Varying a minibinder against a Nevskiaceae thioesterase

The target is a thioesterase from the bacterial family Nevskiaceae. Its site is a mostly helical surface near the N-terminus, where charged residues surround a hydrophobic patch.

Target sequence: MSDAVTDSLADPFREARRLARESGDFSVLVATVPYARYLGVQLSLHEGRPRAMLPFRQELVGNPRLPALHGGITAAFMENAAMLHLLYQLETTRVPKSIDFSIDYLLPARTEELYADCEIGRMGSRVAQATIRCWQKSQDRPVAVARAHFLLMTPE

Starting binder, 65 residues: MTLEELFRKLGTSIREFMEKVAPMPKEEAERYMREIKEEYGVEDDEYEVFKAFYNYYYNLYQRNR

All structures and binding effects here are computed, and only experiments could confirm them.

The binder's fourth helix covers the patch, with V49, A52 and F53 against target residues including P12, L19, V28 and A31. Its first two helices meet the target between D7 and R18. Each trial makes substitutions in the working design, the best-ranked binder so far, and they are carried forward only if the variant ranks better.

Trial 1 makes R8I+F53N. R8 forms a salt bridge with target D7, and F53 sits among target P12, E15, A16, L19 and V28. The variant ranks worse, with no reliable placement on the target. Losing a charge pair and putting a small polar group in the patch could both contribute.

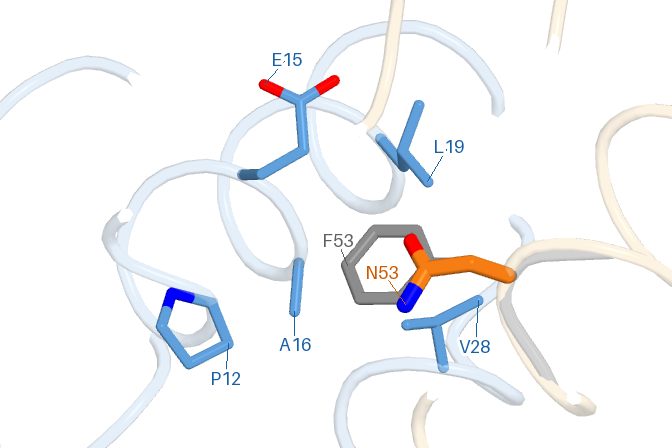
F53N overlaid on the earlier pose near target P12, L19 and V28, with the old side chain gray, the new one orange and target residues blue. Throughout, dashed lines are the polar contacts of just the one model drawn; only those that persist from model to model count as bonds in the text.

Trial 2, E4V+I14S, changes two neighbors of target P12: E4 also touches target A10, and I14 target E15. Predicted binding is weaker, and the pose is uncertain. Serine probably covers the proline less well than isoleucine, though valine may share the blame.

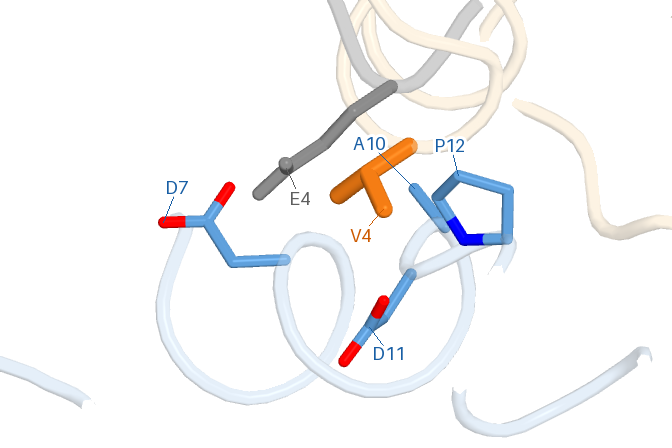
E4V overlaid on the earlier pose near target D7, A10, D11 and P12.

Trial 3 combines E4R+F53M, one beside target A10 and P12, the other in the hydrophobic patch. It ranks worse and yields no dependable complex. Flexible methionine may fill the patch less well than a flat ring, but the two effects are not separated.

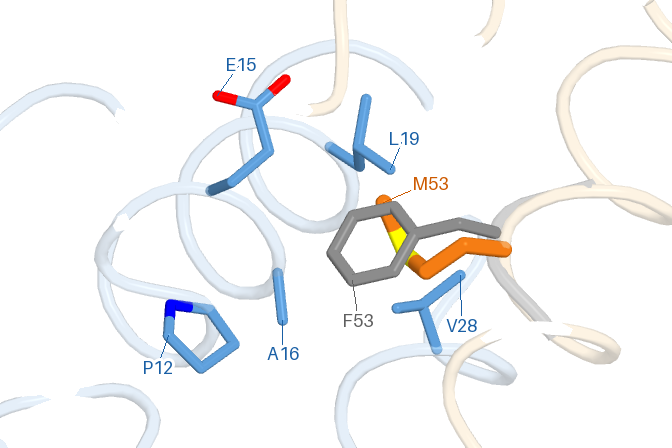
F53M overlaid on the earlier pose near target P12, L19 and V28.

Trial 4 is F7Q+Y57W. F7 grazes target A10, while Y57 hydrogen-bonds to target E15 and R18 and rests on L19. The ranking is essentially unchanged, so neither is kept. Q7 bonds to the backbone of target A10 and touches P12, whereas W57 makes no lasting contact. Gain and loss may cancel.

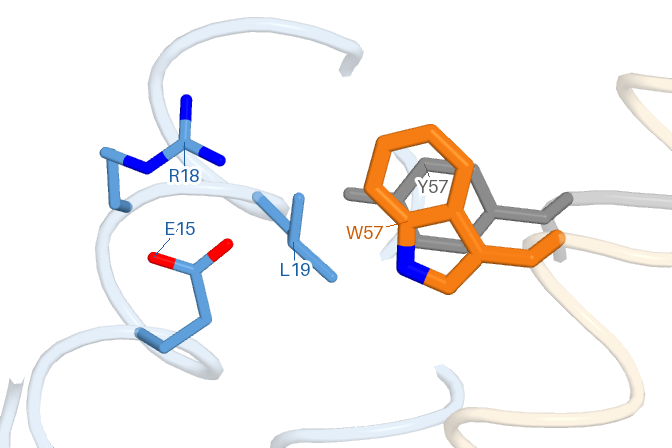
Y57W with target E15, R18 and L19.

Trial 5, R8T+V49W, replaces the partner of target D7 and the valine against target A31 and T32. Predicted binding weakens, and no clear pose emerges. Tryptophan may be too bulky here, and threonine cannot keep the salt bridge.

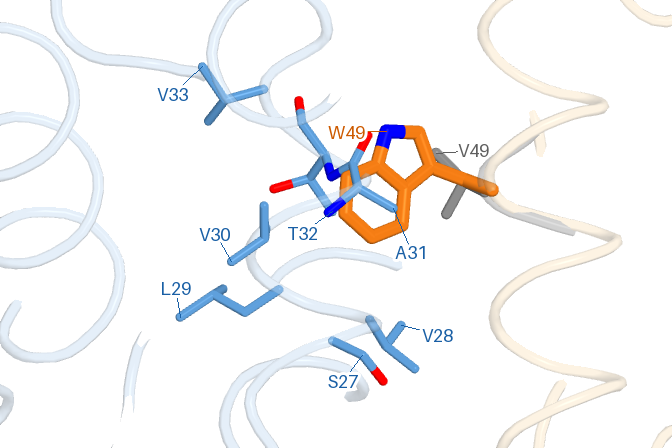
V49W overlaid on the earlier pose near target V28, A31 and T32.

Trial 6 puts I14W+R15A in the second helix. I14 lies against target P12 and E15, and R15 against target R18 despite their like charges. The pair ranks worse, leaving the binder's position unresolved. Any relief of repulsion is perhaps outweighed by lost packing or crowding from tryptophan.

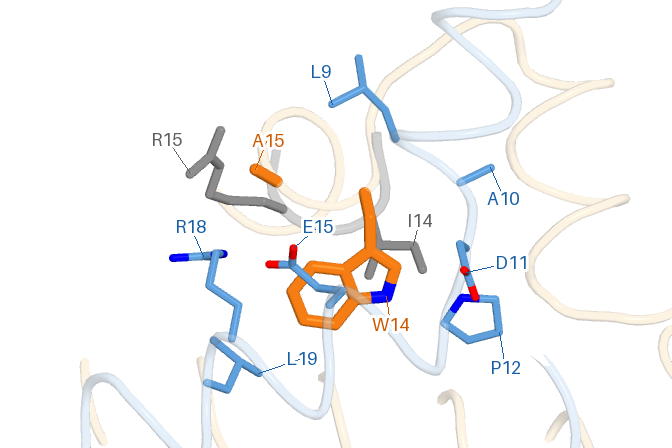
I14W+R15A overlaid on the earlier pose near target P12, E15 and R18.

Trial 7 makes E4R+A29G. E4 touches target A10 and P12, while A29, in the third helix, is outside the interface. Predicted binding is far stronger, and this becomes the working design. R4 still touches target P12, forms a salt bridge with D11 and hydrogen-bonds to the backbone of T93. Binder S13 also gains contact with target L9. A positive charge beside an acidic stretch is the likely reason, although G29, still out of contact, could act indirectly.

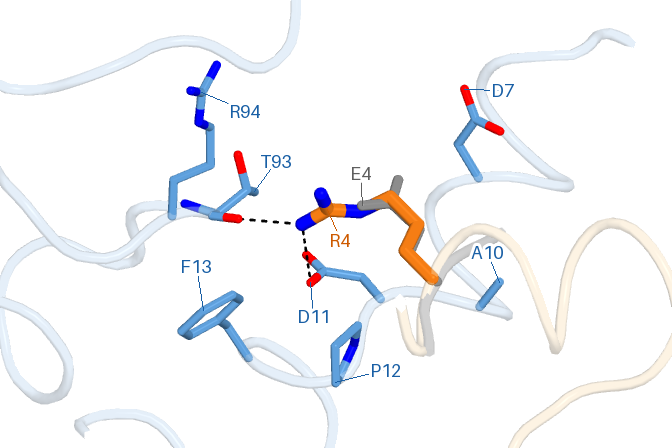
E4R with target D7, D11, P12 and T93.

Trial 8, R8V+E48D, alters the salt-bridge partner of target D7 and a glutamate lying against target R37. It ranks far worse. D48 pairs with target R37, but V8 only brushes target A10 and the binder shifts. R4 loses its bonds to target D11 and T93, and D45 its bridge to target R37. One new charge pair apparently cannot repay those losses.

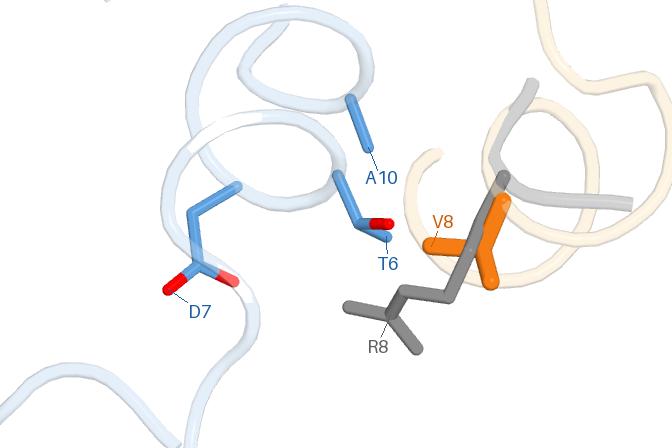
R8V with target T6, D7 and A10.

Trial 9 is D45V+E48W. D45 touches target P34 and pairs with target R37, which E48 also contacts. Predicted binding is much weaker. W48 meets target A31 and R37, with a backbone hydrogen bond to the latter, but V45 disengages and V49 loses target A31. Removing both acids probably leaves the arginine without a countercharge.

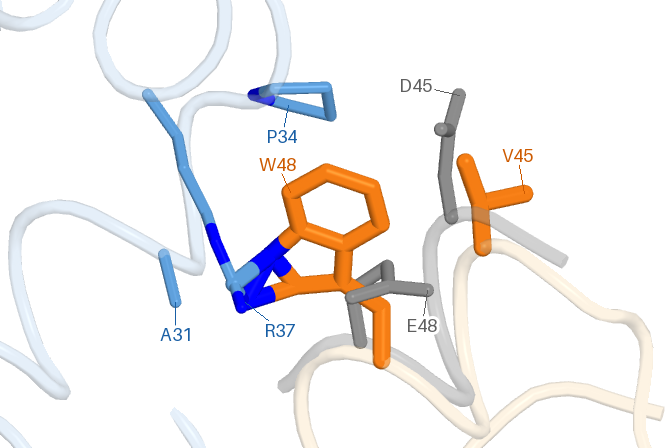
D45V+E48W with target A31, P34 and R37.

Trial 10 makes I14L+Y56R. I14 now contacts target A10, P12 and E15, and Y56 covers target L19, S23 and D25. The result ranks far worse, without a trustworthy pose. Leucine's different branching may fit poorly, or arginine may not suit a partly hydrophobic surface.

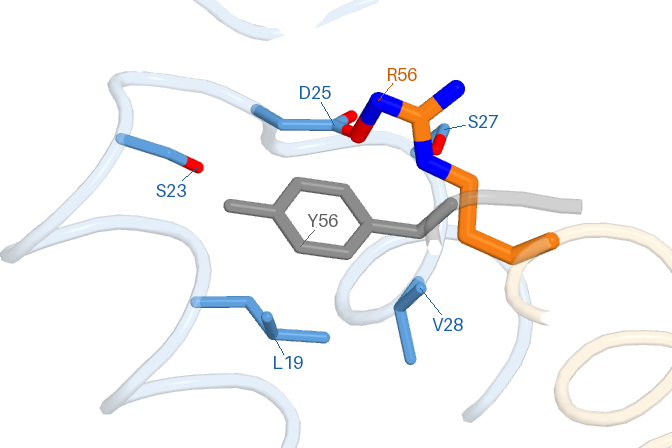
Y56R with target L19, S23, D25 and V28.

Trial 11, E48H+Y56E, changes the contact with target R37 and the ring over target L19, S23 and D25. Predicted binding is far weaker, and the placement is uncertain. Plausibly, E56 repels target D25, while histidine offers the arginine less attraction than glutamate does.

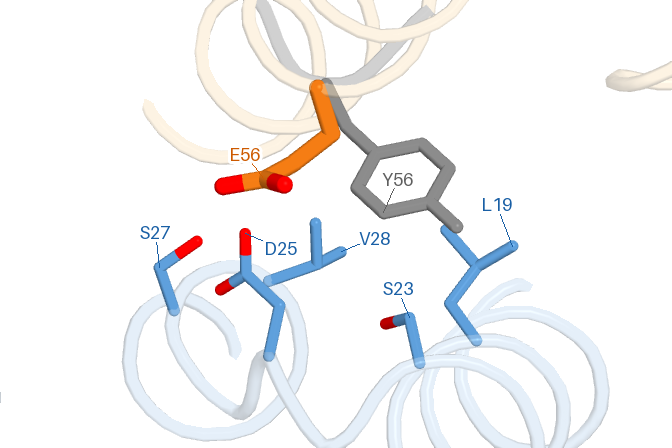
Y56E overlaid on the earlier pose near target L19, S23 and D25.

Trial 12 is K51R+Y56A, involving a lysine with no stable target contact and the same tyrosine. It ranks better, and both substitutions are carried forward. R51 stays free, and A56 only skims target L19, D25 and V28. Elsewhere, R15 gains packing against target R18, and L60 against target S23. A smaller side chain may let the binder settle closer.

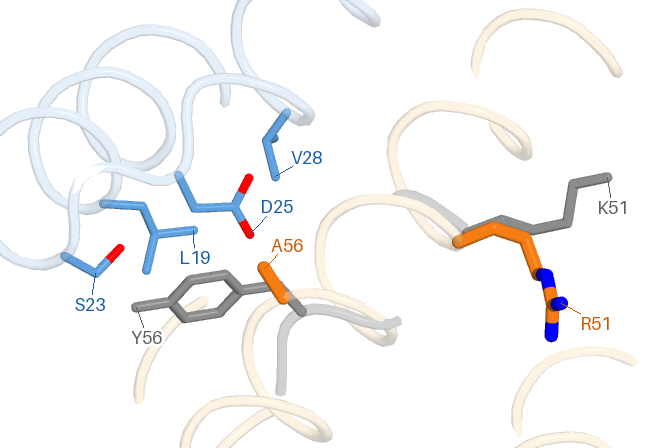
K51R+Y56A with target L19, S23, D25 and V28.

Trial 13 makes E48Q+R63M. E48 lies against target R37, while R63 has no regular partner on the target. The variant ranks far worse. Q48 keeps that contact and M63 makes none, but L60 loses target S23. Glutamine preserves the shape without the charge, suggesting that the charge matters, though M63 might also disturb the helix end.

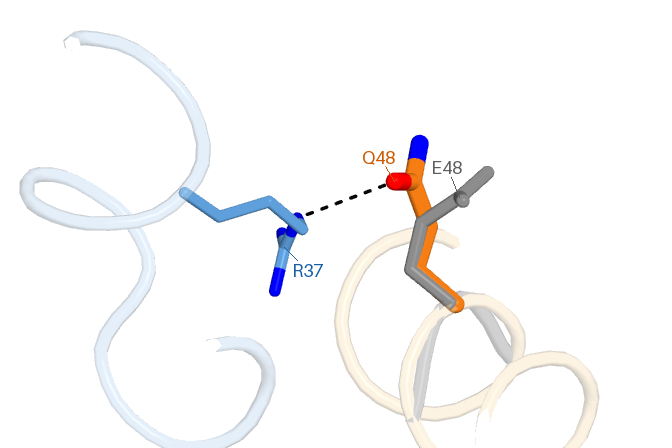
E48Q with target R37.

Trial 14, M33L+R51K, changes the third helix and restores the original lysine. Neither old residue engages the target. Predicted binding is stronger, and the variant becomes the working design. The new residues do not engage it either, so contacts do not explain the gain.

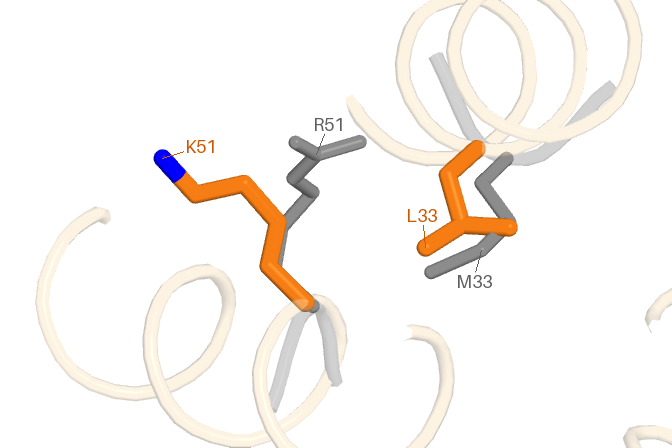
M33L+R51K, with no target residue close enough to draw.

Trial 15 is F53Y+A56V. F53 fills the hydrophobic patch, and A56 lightly touches target L19, D25 and V28. It ranks far worse. Y53 hydrogen-bonds to the backbone of target P12 and A16, and V56 packs more fully, yet I14 loses a backbone hydrogen bond to target L9. The added bulk, or the cost of burying a hydroxyl, may outweigh the new contacts.

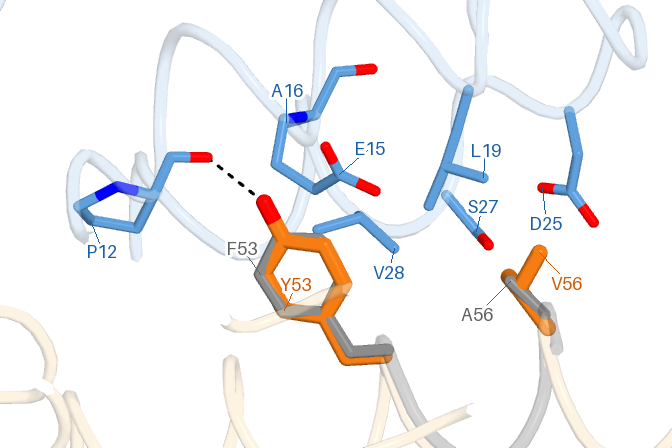
F53Y+A56V with target P12, A16, L19, D25 and V28.

Trial 16, R15M+A52P, replaces the arginine beside target R18 and the alanine on target V28. Predicted binding is much weaker, with no well-defined complex. Proline probably disrupts the fourth helix, which makes methionine's effect hard to judge.

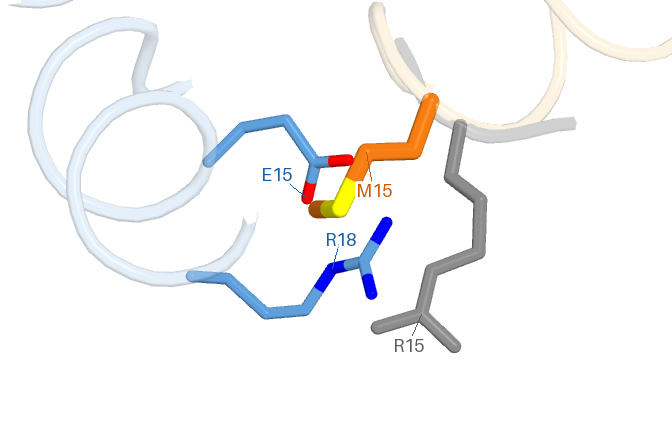
R15M overlaid on the earlier pose near target E15 and R18.

Trial 17 makes S13L+R15F. S13, in a loop, touches target L9, and R15 adjoins target R18. The variant ranks far worse and cannot be placed reliably. Serine may help start the second helix, or the two hydrophobic replacements may suit this charged edge poorly.

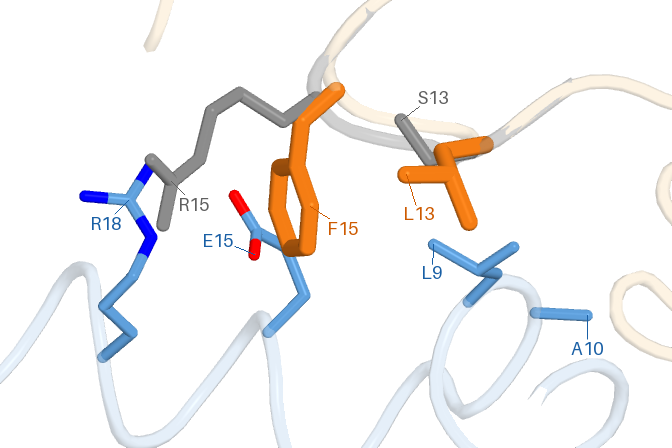
S13L+R15F overlaid on the earlier pose near target L9, E15 and R18.

The best design overall comes from trial 14. It carries E4R+A29G+M33L+Y56A, ranks far better than the start and has a confidently predicted interface.

Final sequence: MTLRELFRKLGTSIREFMEKVAPMPKEEGERYLREIKEEYGVEDDEYEVFKAFYNAYYNLYQRNR

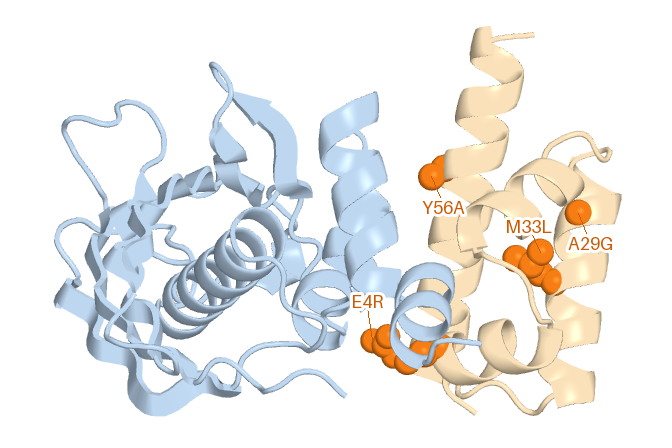
The final complex, with the target pale blue, the binder pale orange and side chains that differ from the start as orange spheres.

The predictions favor a closely fitted hydrophobic center: binder F53 among target P12, A16, L19 and V28, supported by I14 and the small V49 and A52. They favor alanine at binder position 56, and retain Y57 for hydrogen bonds to target E15 and R18. Around this center they favor complementary charges, with R4 pairing with target D11 and E156, R8 with target D7, and the acids D45 and E48 beside target R37.

Because substitutions come in pairs, each preference is an inference. On that evidence, avoid replacing F53, adding bulk at binder positions 14 or 49, placing a charge at 56, removing the flanking charge pairs, or putting proline in the fourth helix.